Recognition of a helical face of DhaM by a nanobody

A phenylalanine, set among leucines and a methionine, marks a largely helical site on the dihydroxyacetone kinase phosphoryl donor subunit DhaM of Macrococcus armenti, the target of this nanobody design. All structures and binding outcomes described here were predicted by computation rather than measured.

Target sequence: MEILIVSHSEDVAKGTKVLLEQMAKDVVVKTTGGINGEIGTSIDDIIEMFDSVEGEAICFYDIGSSKMNIEMALEMNDYSNIHIAHYPVLEGAFLASVESILGKNTDEIFESLAQNFKEKIK

Starting nanobody: QVQLQESGGGLVQAGGSLRLSCVASGRGANLKHAVWFRQAPGKERKFVAAILGSLILYAESVKGRFTISRDNAKNTVHLQMNSLKPEDTAVYYCHSVDLSEVKDYWGKGTQVTVSS

Numbering runs sequentially along each chain and follows no antibody scheme. At the outset, the nanobody's CDR2 covered the target's Phe94, its CDR3 lay along the helix running from Asp11 to Met23, and its framework Arg45 hydrogen-bonded to the target's Gln22. Each candidate was made from, and compared with, the best design so far, called the parent sequence. All mutations were in the nanobody.

1. The first candidate, L52M/G53D/L57F in CDR2, gave a large predicted loss. Leu52 had touched the target's Leu19, Glu91 and Phe94, and Leu57 its Phe94 and Leu95, but the candidate could not be placed reliably. Asp53 may have been repelled by the target's nearby Glu91, although the mutations were not separated.

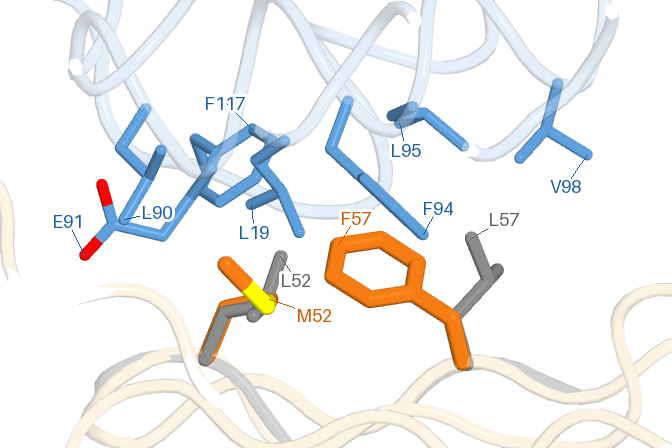
L57F and L52M, laid onto the parent's pose near target Leu19, Phe94 and Leu95, with old side chains gray, new ones orange and target residues blue. Here and below, any dashes link polar atoms that lie close in one sampled model; only those that persist from model to model count as bonds in the text.

2. With L52V/L57M/V102G, the modelled interface improved. Val52 kept leucine's partners and added the target's Leu90, while the longer, flexible Met57 reached its Val98. In CDR3, Gly102 only grazed the target's Asp11 and Lys14, where valine had rested. Wider hydrophobic coverage may explain the gain, and this candidate became the parent sequence.

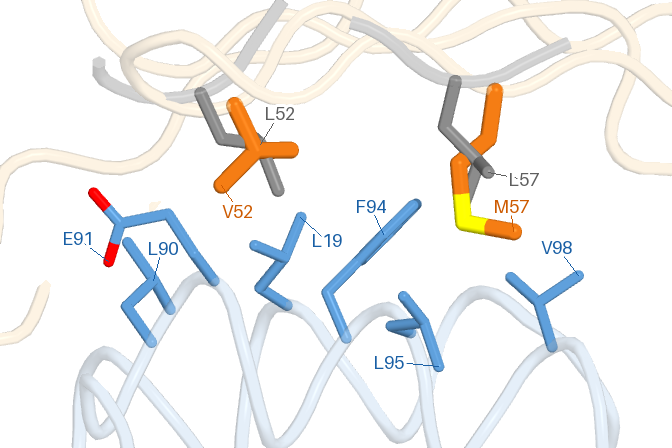
L52V and L57M with target Leu90, Phe94, Leu95 and Val98.

3. V97Y/S100H/E101R in CDR3 was computed to be strongly unfavorable. Tyr97 gained a hydrogen bond to the backbone of the target's Gly15 and touched Val18, but His100 and Arg101 lost their predecessors' faint contact with Asp11. The nanobody's His95 and Asp104 also left the target's Leu19 and Val18, suggesting a disturbed loop.

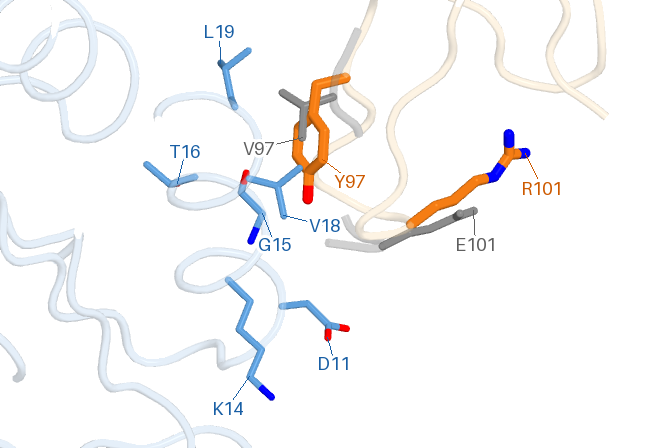
V97Y and E101R near target Asp11, Gly15, Val18 and Leu19.

4. A large predicted loss followed V52L/E101Y/D104M, and no dependable binding mode emerged. Leucine had already fitted at position 52 in the starting design, so suspicion fell on CDR3, which lost two negative charges, including the aspartate that lay against the target's Val18.

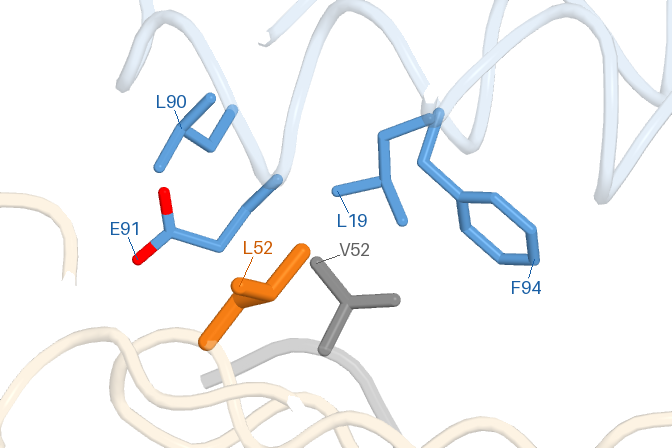
V52L beside target Leu19, Leu90, Glu91 and Phe94.

5. On restoring valine alone, G102V, the modelled interface deteriorated. Val102 again met the target's Asp11 and Lys14, but the nanobody's Phe37, Phe47 and His95 lost their respective contacts with Met23, Val98 and Leu19. In this background, a closer local fit apparently came at the expense of packing elsewhere.

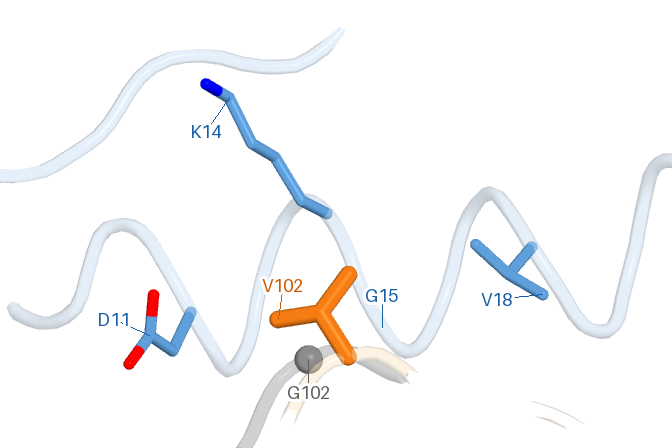
G102V near target Asp11, Lys14 and Gly15.

6. V52L/L55F/G102V was computed to be favorable and became the parent sequence. Leu52 kept valine's partners, and Val102 returned to the target's Asp11 and Lys14. In CDR2, Phe55 retained the target's Glu91, Leu95 and Phe117 and extended to Asn116, although the nanobody's Val35 and Val97 lost touch with Phe94 and Gly15. The broad ring was a plausible source of the gain, but was never tested alone.

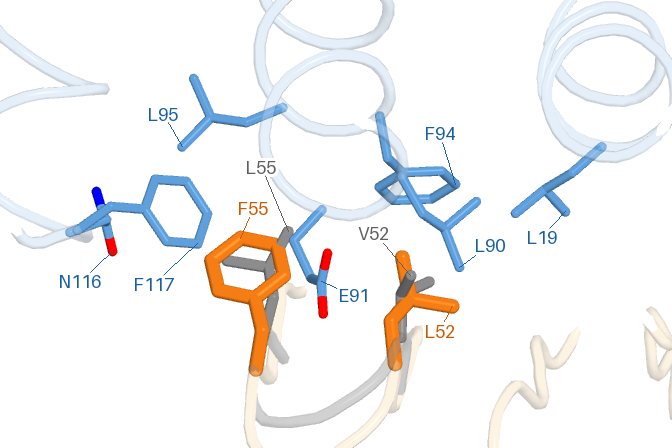
L55F and V52L with target Glu91, Phe94, Leu95, Asn116 and Phe117.

7. The single mutation L52R brought a large predicted loss, leaving the nanobody without a credible placement. Leu52 had sat among the target's Leu19, Leu90, Glu91 and Phe94. Despite the neighboring glutamate, a long, charged side chain probably could not be accommodated in so hydrophobic a spot.

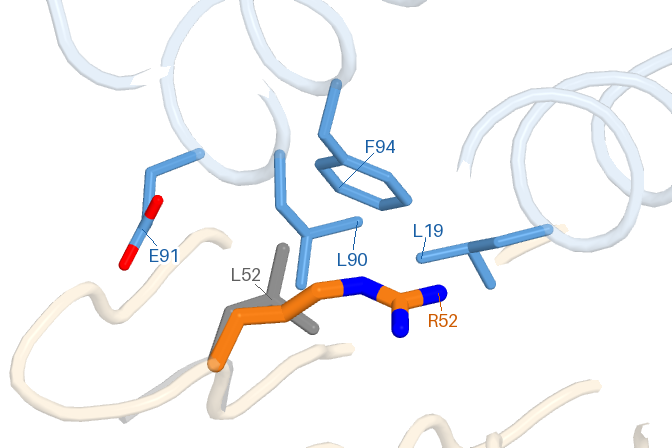
L52R, laid onto the parent's pose, among target Leu19, Leu90, Glu91 and Phe94.

8. V97P was computed to be unfavorable. Proline touched the target's Leu19 just as valine had, so the contacts offered no explanation. Its ring restricts the backbone and removes an amide hydrogen, which may have strained CDR3.

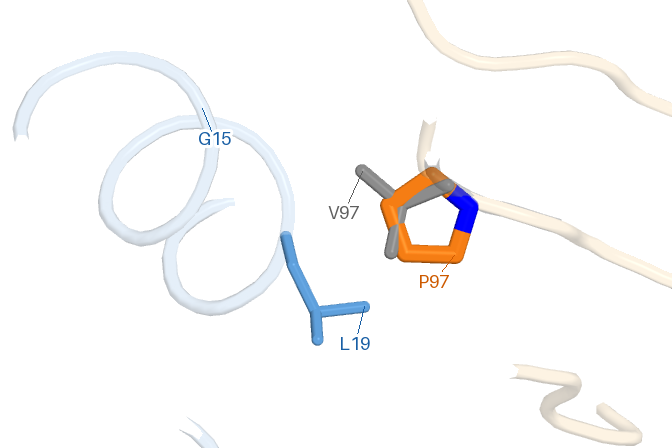
V97P beside target Gly15 and Leu19.

9. Under L52H/F55L/V102N, the modelled interface deteriorated sharply, and the binding mode became uncertain. Polar side chains replaced the leucine next to the target's Phe94 and the valine against Asp11 and Lys14, while the ring that had reached Asn116 was removed. Any of these could have contributed.

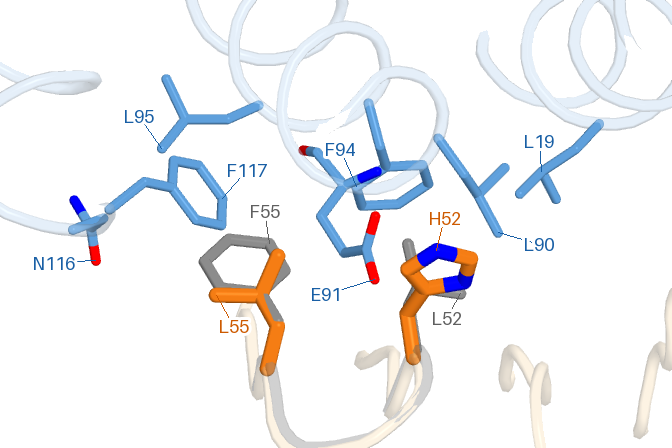
L52H and F55L, laid onto the parent's pose, near target Phe94, Asn116 and Phe117.

10. H33P/L99N/V102A produced a large predicted loss, and the nanobody shifted. In CDR1, position 33 exchanged the target's Leu90 for Met23. Position 99 in CDR3 left Gly15 and Leu90 to brush Glu21 and Gln22, and Ala102 drifted to Lys25. The nanobody's Leu52 also lost the target's Phe94, suggesting that the replaced residues had together helped hold it in register.

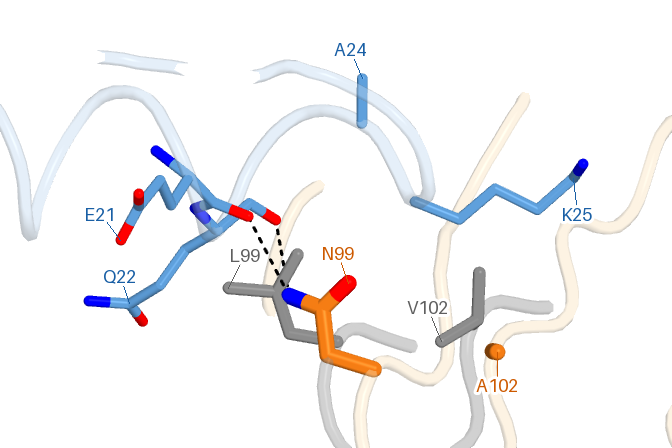
L99N and V102A, with the old binder laid onto the new pose, near target Glu21, Gln22 and Lys25.

11. The CDR2 candidate G53S/F55L/M57L was computed to be highly unfavorable and had no convincing placement. It gave up the side chains that reached the target's Asn116 and Val98. Both leucines had been present at the start, however, so Ser53 may also have mattered: the glycine made no lasting contact but could have allowed a turn in the loop.

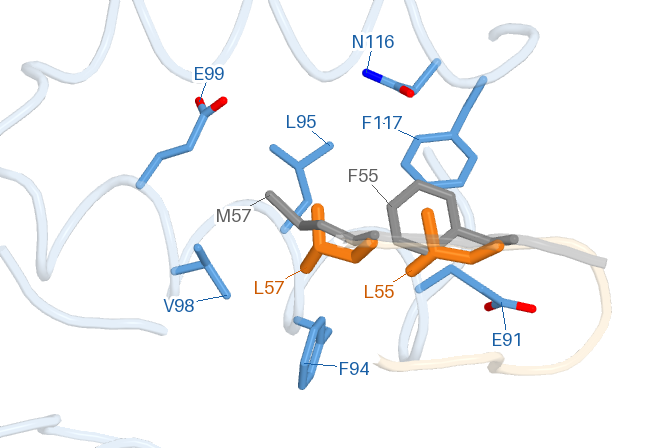
F55L and M57L, laid onto the parent's pose, near target Leu95, Val98 and Asn116.

12. For A50L/L52Q/L99I, the predicted loss was large, and the complex could not be modelled with confidence. Ala50 and Leu52 had both lain against the target's Phe94, so added bulk at one and a polar amide at the other may have spoiled that fit. The effect of Ile99 could not be distinguished.

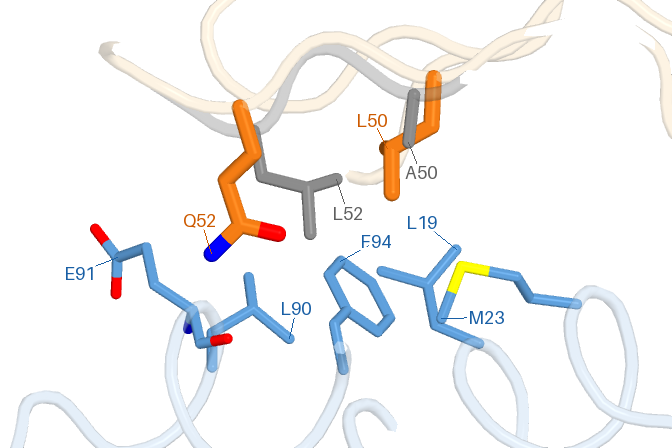
L52Q and A50L near target Leu19, Met23 and Phe94.

13. L99F left the modelled interface about as good as before. The ring kept the target's Gly15 and Leu90 and added Thr16. The nanobody's Val97 regained Gly15, but its Leu52 lost Leu19, so the changes may have cancelled. The parent sequence was retained.

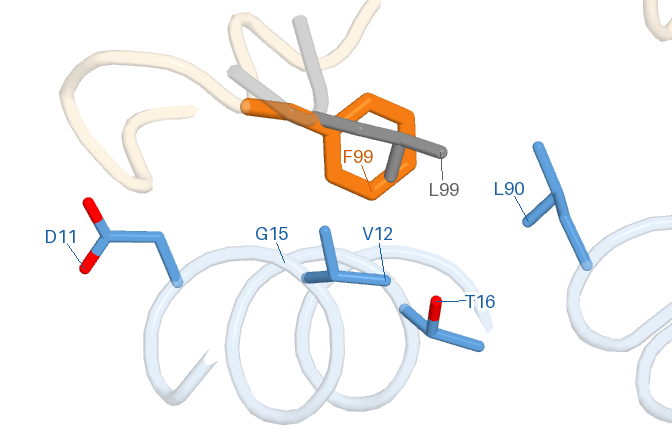
L99F with target Gly15, Thr16 and Leu90.

14. With I56T/L99I/V102L, the modelled interface deteriorated greatly, for reasons the contacts did not reveal. Ile99 added the target's Val12 to Gly15 and Leu90, Leu102 kept Asp11 and Lys14, and neither residue at position 56 in CDR2 held a lasting contact. An effect on loop structure was possible.

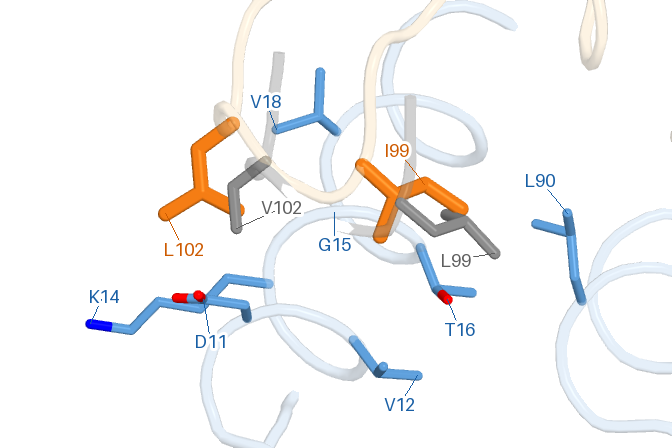
L99I and V102L near target Asp11, Val12, Lys14 and Leu90.

15. F55N/H95A/L99Y resulted in a large predicted loss, with no reliable binding mode. Asparagine offered little nonpolar surface in place of the ring beside the target's Leu95 and Phe117. Alanine removed a CDR3 histidine that had lightly touched Leu19 and Gln22, and tyrosine brought a hydroxyl toward Gly15 and Leu90. Their shares of the loss remained unknown.

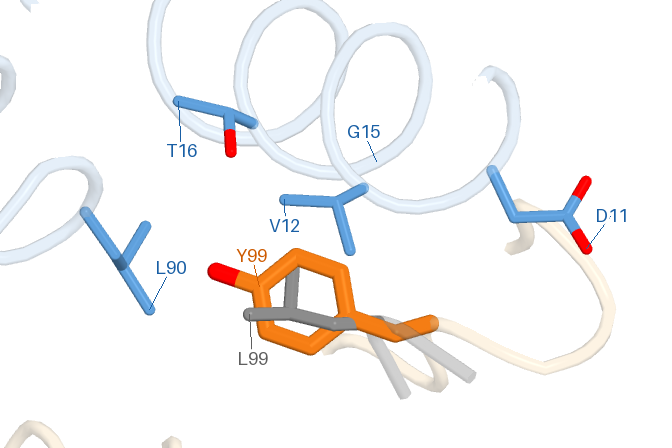
L99Y near target Val12, Gly15 and Leu90.

16. L52I/F55S/S100R was computed to be strongly unfavorable, and its placement was likewise unresolved. Ser100 had only skimmed the target's Asp11, whereas Leu52 and Phe55 had together spanned Leu19, Phe94, Leu95 and Phe117. Shrinking the ring to serine was a plausible cause, though altered branching at position 52 or the new arginine could have contributed.

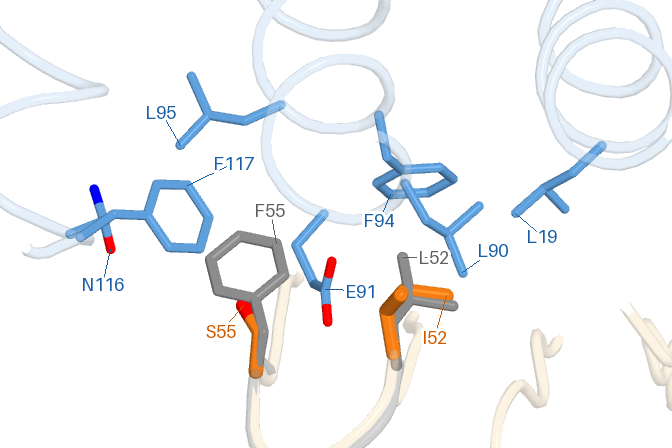
L52I and F55S, laid onto the parent's pose, near target Phe94, Leu95 and Phe117.

17. L99I alone yielded a predicted gain and was carried forward. Isoleucine kept the target's Gly15 and Leu90 and added Val12, while the nanobody's Val102 gained Gly15. Branching nearer the backbone apparently suited the hollow beside this glycine. The result implied that the loss in candidate 14 had depended on I56T, V102L or both.

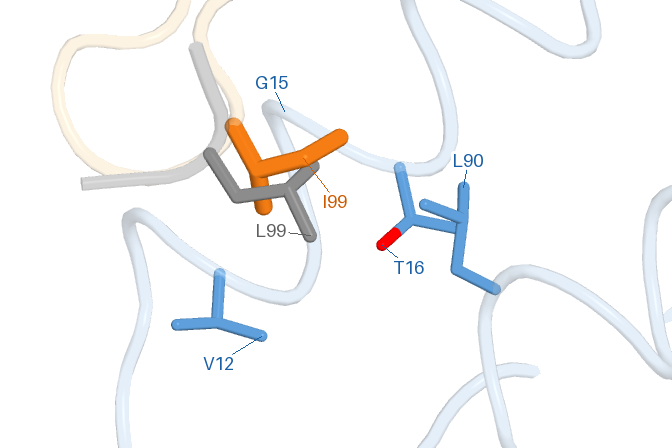
L99I with target Val12, Gly15 and Leu90.

Candidate 17 was the best overall. It differed from the start by L55F/L57M/L99I, a large predicted gain, and its interface was modelled with confidence.

Final nanobody: QVQLQESGGGLVQAGGSLRLSCVASGRGANLKHAVWFRQAPGKERKFVAAILGSFIMYAESVKGRFTISRDNAKNTVHLQMNSLKPEDTAVYYCHSVDISEVKDYWGKGTQVTVSS

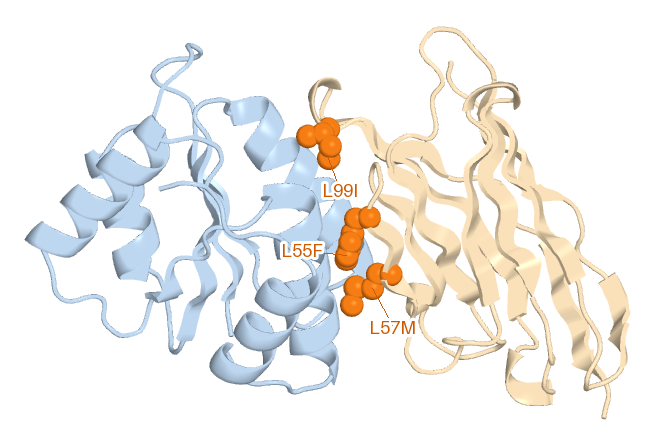
The final complex, with the target pale blue, the nanobody pale orange and the side chains that differ from the start as orange spheres.

The predictions favored hydrophobic cover around the target's Phe94, supplied by the nanobody's Phe47, small Ala50, leucine or valine at 52, and Met57, which extended to Val98. They favored an aromatic ring at 55 against the target's Leu95, Asn116 and Phe117, although positions 55 and 57 were only changed in combination. In CDR3, they preferred valine to proline at 97, against the target's Leu19, and isoleucine at 99, against Val12, Gly15 and Leu90. The choice of glycine or valine at 102 appeared to depend on the background. The framework supplied polar links, with Arg45 hydrogen-bonded to the target's Gln22 and Glu44 forming a salt bridge with Lys25.

The clearest substitutions to avoid were arginine at 52 and proline at 97. Less certainly, the predictions disfavored other polar residues at 52 or 55, added bulk at 50, and replacement of Gly53.